An exposed β-strand poses a double chemical problem for a binder: its backbone offers hydrogen bonds only to a partner in the right geometry, while its side chains present greasy and charged groups side by side. The site considered here, on an OmpR/PhoB-type domain-containing protein from Enterobacterales, is of this kind, with lysines scattered among hydrophobic residues. All structures and outcomes below come from computational prediction, and real binding may differ.

The target has the sequence: MPTEVYGFIINGCVIFNVEKRKLICYQDESADMAFSIKIVSLNDTQSRLLSFLLRNRGDDFIDKENIMESVWDDFGLSSSSQRLWQSVNDLRKKLFVVGVKNDIIINVHGAGYKIDDSQVLSLYAY

The starting design, a 93-residue minibinder, has the sequence: NKKKQEITINLPELGIKLRLIVEEEKISKDLPVVNATLVLEKGGKLSEDEIKKFGKLSKAAVEAMKKNWDLLDKDPKAFIKAIKKKLAEVDLN

In this design the binder's third strand pairs with the target strand running from Met33 to Ser41, while the binder's first helix lies across target side chains including Ile24, Phe35 and Ile37. Each trial mutates the baseline, meaning the best design so far, and is judged against it.

In trial 1, L31R is predicted to weaken binding. Binder Leu31, at the start of the pairing strand, rests against target Ser41, whereas the arginine variant cannot be placed reliably on the target. A positive charge may be unwelcome near target Lys22 and Lys94, and the baseline keeps leucine.

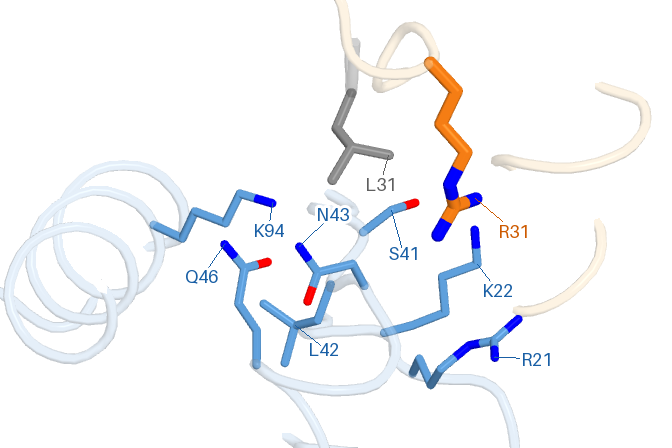
L31R overlaid on the earlier pose, with the old side chain gray, the new one orange and target residues, including Lys22, Ser41 and Lys94, blue. Each close-up shows one of several predicted models, with close polar atoms joined by dashes; only those that persist from model to model count as bonds in the text.

Trial 2 combines L40N with W69F, and the modelled interface deteriorates sharply. Binder Leu40 makes a backbone hydrogen bond to target Met33, and Trp69, on the helix, spreads over target Asn17, Lys20, Lys22 and Ile24. Both replacements remove nonpolar surface, but with no dependable pose their effects cannot be separated. Neither is kept.

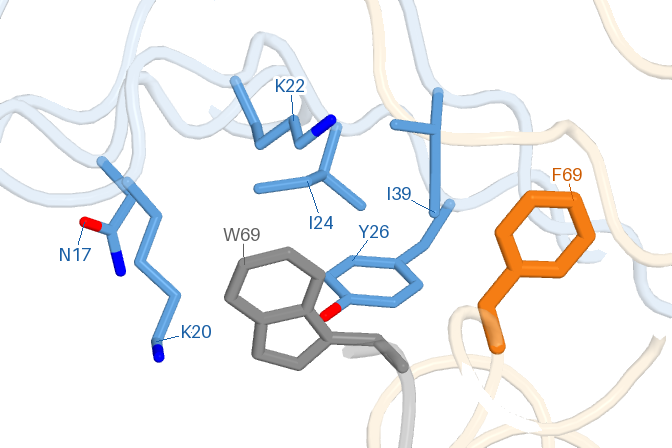
W69F overlaid on the earlier pose, beside target Asn17, Lys20, Lys22 and Ile24.

With L38K, in trial 3, predicted affinity falls steeply. Binder Leu38 lies within the paired strand, its backbone hydrogen-bonded to target Phe35, and the lysine variant has no well-defined binding mode. Lysine has the same backbone groups, so the likely cost is a charge in surroundings that suit a hydrocarbon. Leucine stays.

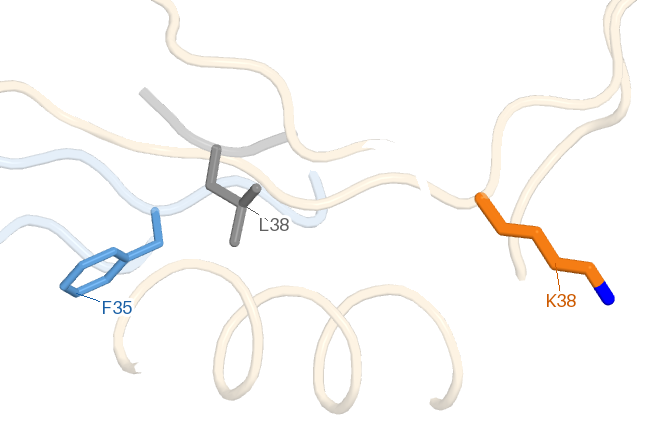
L38K overlaid on the earlier pose, next to target Phe35.

Trial 4 tests L38I, which underperforms in silico. The pose is again uncertain, so the backbone bond to target Phe35 cannot be confirmed. Isoleucine is as hydrophobic as leucine but branches closer to the main chain, suggesting that shape also matters here. The baseline is unchanged.

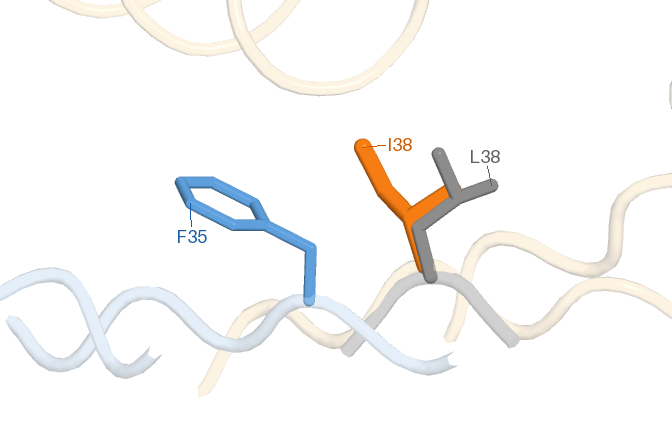
L38I beside target Phe35.

The pair A36V and T37E, in trial 5, lowers predicted affinity. In the baseline strand, Ala36 bonds through its backbone to target Ile37, and Thr37 touches target Ser36. The variant gives no trustworthy placement. Valine may crowd the pairing, or glutamate may support a strand less well than threonine; both mutations are dropped.

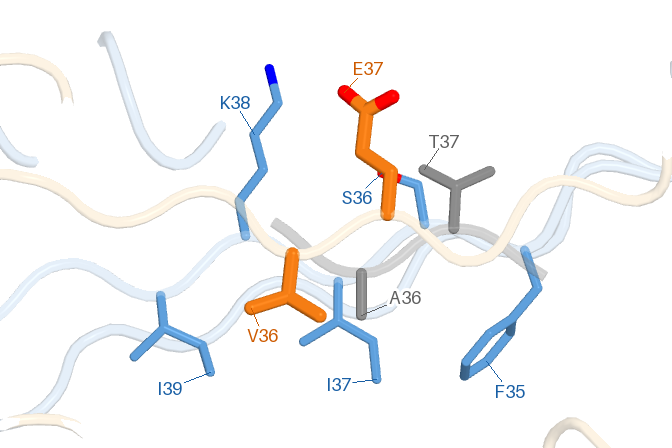
A36V and T37E along target residues Phe35 to Ile39.

Trial 6 introduces N35K, and the modelled interface improves greatly. Binder Asn35 only grazes target Ser36, Ile37 and Lys38, whereas the new lysine packs against Lys38, which binder Val33 ceases to touch. Two lysines can lie together along their hydrocarbon stems, and asparagine is often a poor strand former, but the contacts alone hardly explain so large a gain. N35K enters the baseline.

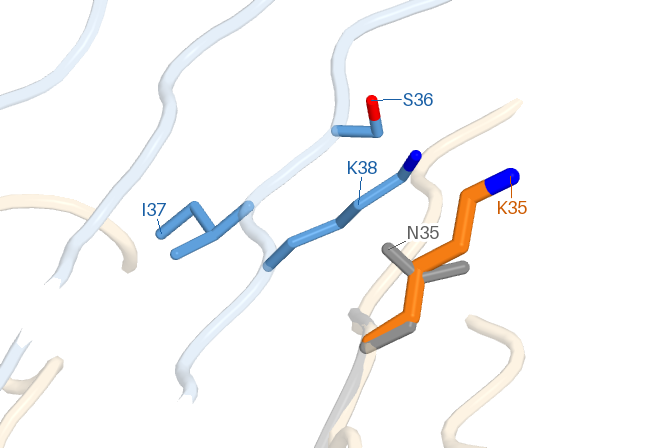
N35K opposite target Ser36, Ile37 and Lys38.

L38N, in trial 7, is predicted to weaken binding severely. Where leucine pairs with target Phe35, asparagine leaves the complex without a reliable pose. Polar and charged replacements both fare worse than isoleucine does, which suggests a need for hydrophobicity first and leucine's shape second. The mutation is discarded.

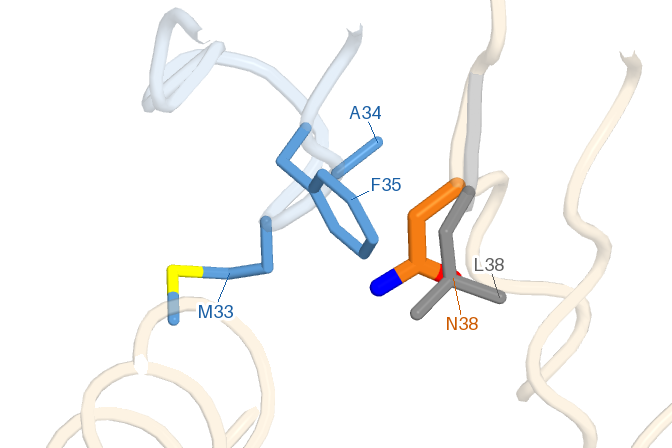
L38N near target Met33, Ala34 and Phe35.

In trial 8, W69M underperforms the baseline in silico. Methionine retains the tryptophan's contact with target Ile24 but gives up Asn17, Lys20 and Lys22. A slender chain probably cannot replace a broad ring as a surface for lysine side chains to lie on. Binder Asp73 gains a hydrogen bond to target Ser41, which evidently does not compensate, and tryptophan remains.

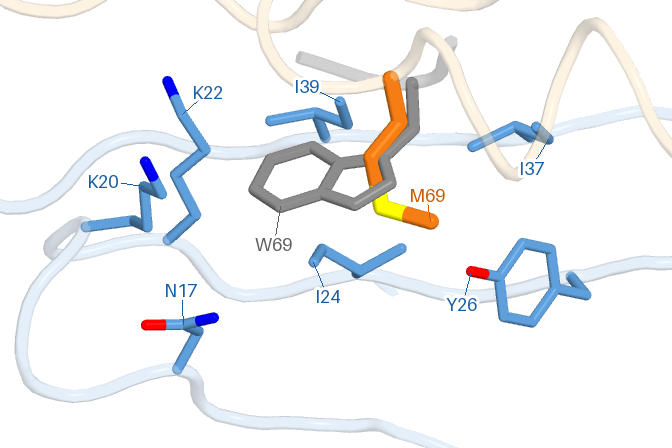
W69M among target Asn17, Lys20, Lys22 and Ile24.

Predicted affinity rises with V34N in trial 9. This strand position makes the same backbone hydrogen bond to target Ile39 before and after, so the contacts do not account for the gain. Asn34 is carried forward.

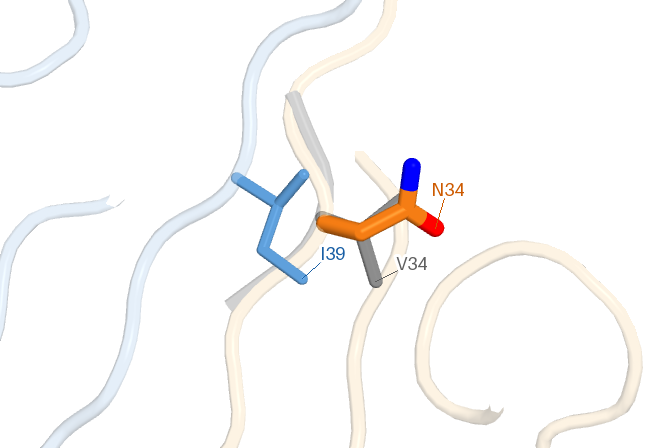
V34N beside target Ile39.

Trial 10 joins N34Q to W69I, and the modelled interface deteriorates. Gln34 preserves the backbone bond to target Ile39. Binder Trp69 now covers target Lys20, Lys22, Ile24 and Ile39; isoleucine keeps the last two and adds Tyr26 and Ile37, but leaves both lysines. Binder Asp70 and Lys74 also lose their proximity to Lys20. The pattern recalls W69M, although glutamine may contribute, and neither mutation is retained.

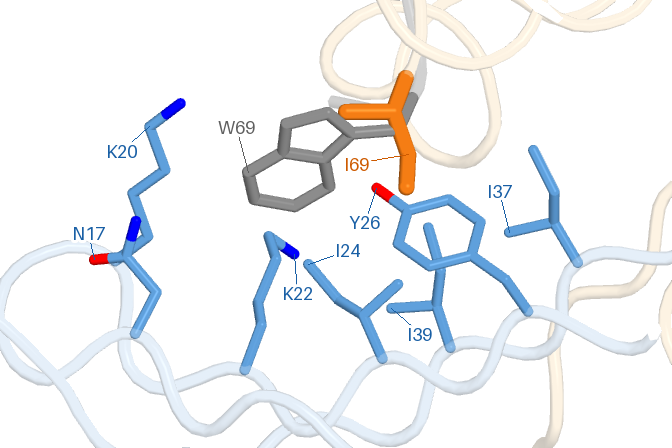
W69I with target Lys20, Lys22, Ile24, Tyr26, Ile37 and Ile39.

When A36I accompanies W69I, in trial 11, predicted affinity drops sharply. Binder Ile36 keeps its backbone bond and adds packing against target Ile37 and Ile39, but Ile69 only brushes Ile39. On the helix, Met65 and Lys66 lose target Phe35, and Leu72 loses Ile37. Meanwhile binder Leu46, Phe54 and Ser58 gain target Met33, Ala34 and Phe35, respectively. Extra bulk at position 36 may tilt a helix already deprived of its tryptophan, though the mutations are not separated here. Both are rejected.

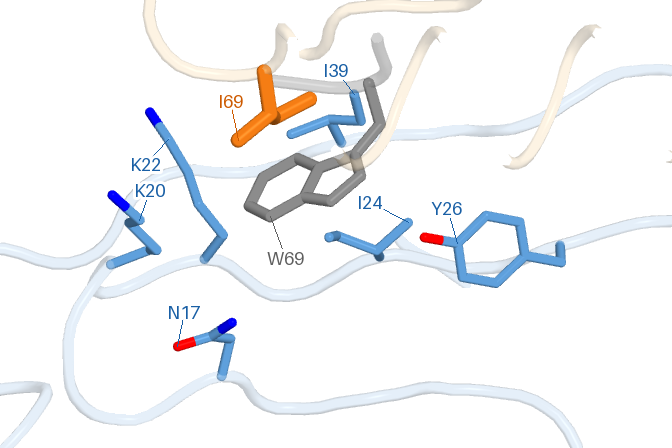
W69I near target Lys20, Lys22, Ile24 and Ile39.

Trial 12 makes D73L, which is predicted to weaken binding. Asp73, on the binder helix, forms a salt bridge with target Lys22 and a hydrogen bond with Ser41; leucine can only pack against Lys22 and Ile39. Elsewhere, binder Val33 trades target Val97 for Lys38, and binder Leu40 and Asp70 lose packing on Met33 and Lys20, respectively. Nonpolar contact seems a poor exchange for charge pairing here, and aspartate stays.

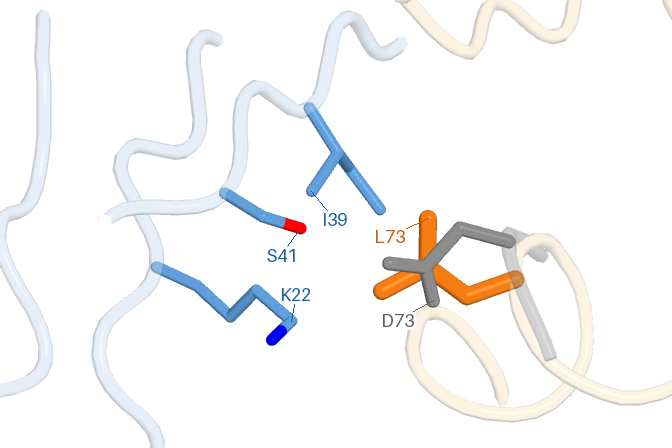
D73L facing target Lys22, Ile39 and Ser41.

P32F and K35S together outperform the baseline in silico in trial 13. Like proline before it, binder Phe32 makes only glancing contact with target Ile39 and Val40. Ser35 still packs against target Lys38, and binder Val33 regains that residue. Removing a positive charge beside Lys38 could help, as could relieving proline's constraint on the strand, but neither mutation can be credited alone. Both join the baseline.

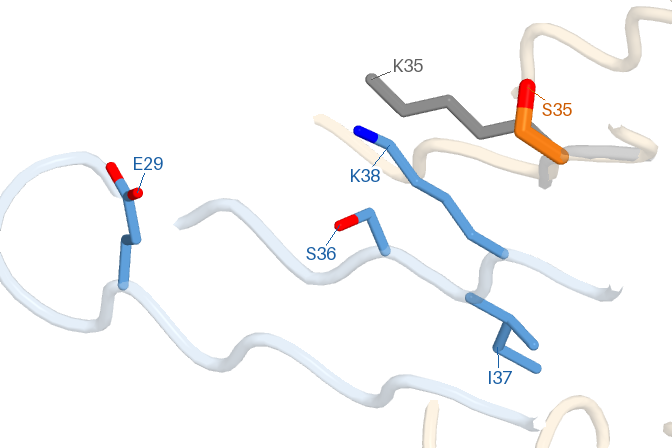
K35S opposite target Ser36, Ile37 and Lys38.

In trial 14, F54T improves the modelled interface. Phe54, on the binder helix, packs against target Met33, whereas threonine makes no persistent contact with the target. The aromatic contact is apparently dispensable, although the contacts do not show why removing it helps. Thr54 is adopted.

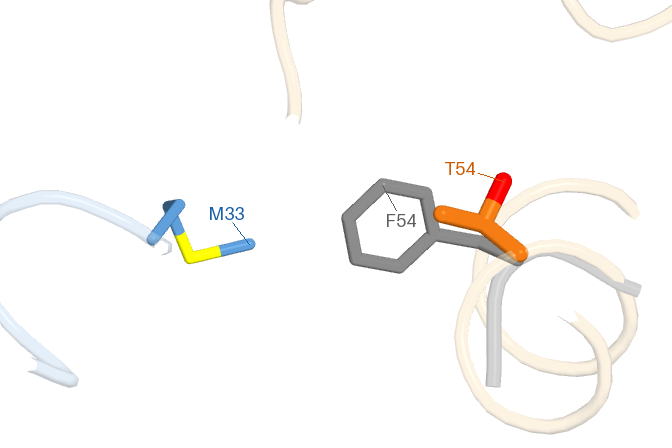
F54T near target Met33.

Trial 15 couples L38K with L40T, and predicted affinity falls steeply. The two binder leucines make backbone bonds to target Phe35 and Met33, respectively, and Leu40 also packs against Met33. The variant has no credible pose. Since L38K alone is similarly damaging in trial 3, little can be inferred about threonine. Both leucines remain.

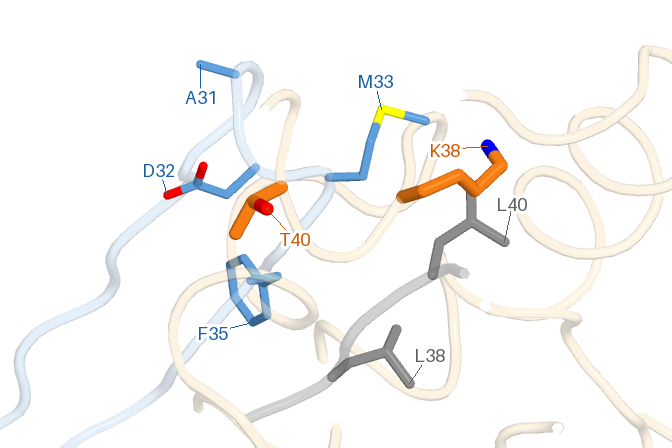
L38K and L40T overlaid on the earlier pose, beside target Met33 and Phe35.

With L72Q, in trial 16, the modelled interface deteriorates markedly. Leu72 reaches from the binder helix onto target Ile37 and Ile39, while glutamine holds no lasting contact. The loss spreads along the helix: Met65 and Lys66 leave target Phe35, and Trp69 leaves Lys20. Leucine probably seats the helix on a hydrophobic patch that an amide suits poorly, and it is retained.

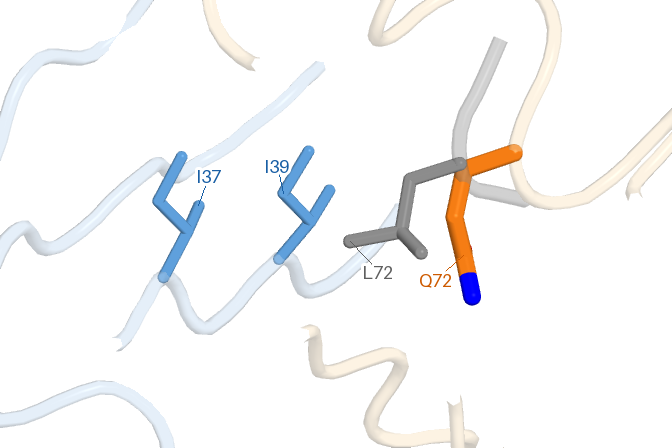
L72Q beside target Ile37 and Ile39.

Trial 17 applies N34V, and predicted affinity is essentially unchanged. The backbone bond to target Ile39 persists with either residue. Because this reverses trial 9 without a matching loss, any advantage of asparagine appears to depend on context or to be uncertain. The baseline keeps Asn34.

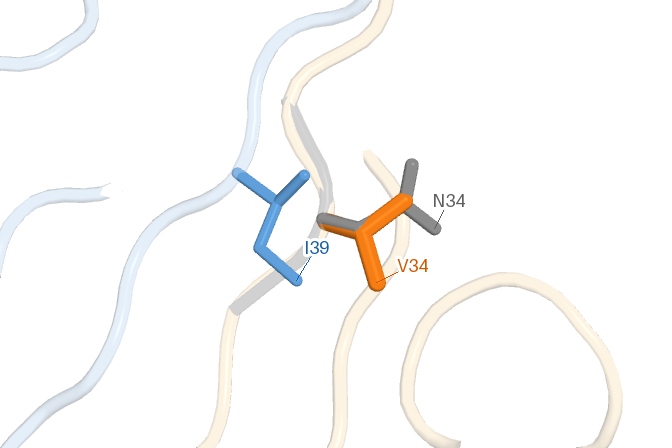
N34V beside target Ile39.

The best design is therefore that of trial 14, which carries P32F, V34N, N35S and F54T. It greatly outperforms the starting design in silico, and its interface is predicted with confidence.

Its sequence is: NKKKQEITINLPELGIKLRLIVEEEKISKDLFVNSATLVLEKGGKLSEDEIKKTGKLSKAAVEAMKKNWDLLDKDPKAFIKAIKKKLAEVDLN

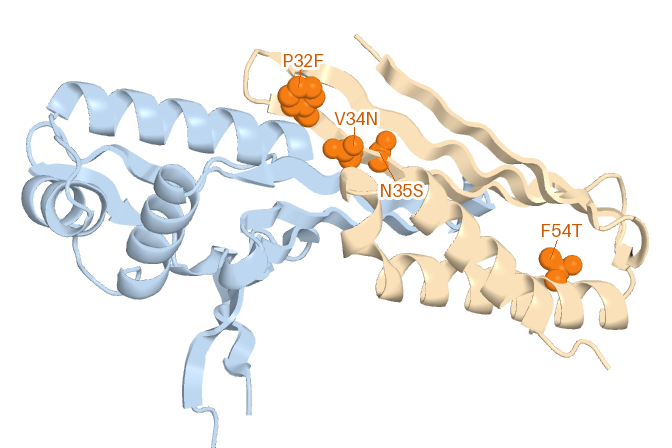
The final complex, with the target pale blue, the binder pale orange and side chains that differ from the start as orange spheres.

For this target, the predictions favor a paired strand backed by a closely seated helix. Binder positions 34, 36, 38 and 40 supply backbone hydrogen bonds to target Ile39, Ile37, Phe35 and Met33. Position 38 prefers leucine to charged, polar or β-branched alternatives, while position 34 accepts either valine or asparagine. Alanine at 36, threonine at 37 and leucine at 40 are the safer choices, though their replacements are tested only in combination. Position 35 does well with lysine, or with serine alongside Phe32, against target Lys38. Position 31 is favored as leucine over arginine, and finally packs on target Val40, Lys94 and Val97.

On the helix, the predictions favor tryptophan at 69 to span target Lys20, Lys22, Ile24 and Ile39, a hydrophobic leucine at 72 over Ile37 and Ile39, and an acid at 73 to pair with Lys22. Binder Val62, Met65 and Lys66 cover target Phe35, and Asp70 forms a salt bridge with Lys20, although these positions are untested; position 54 needs no aromatic ring. The changes to avoid, on this computed evidence, are shrinking the tryptophan, making the leucines at 38 and 72 polar, and trading the salt bridge at 73 for nonpolar packing.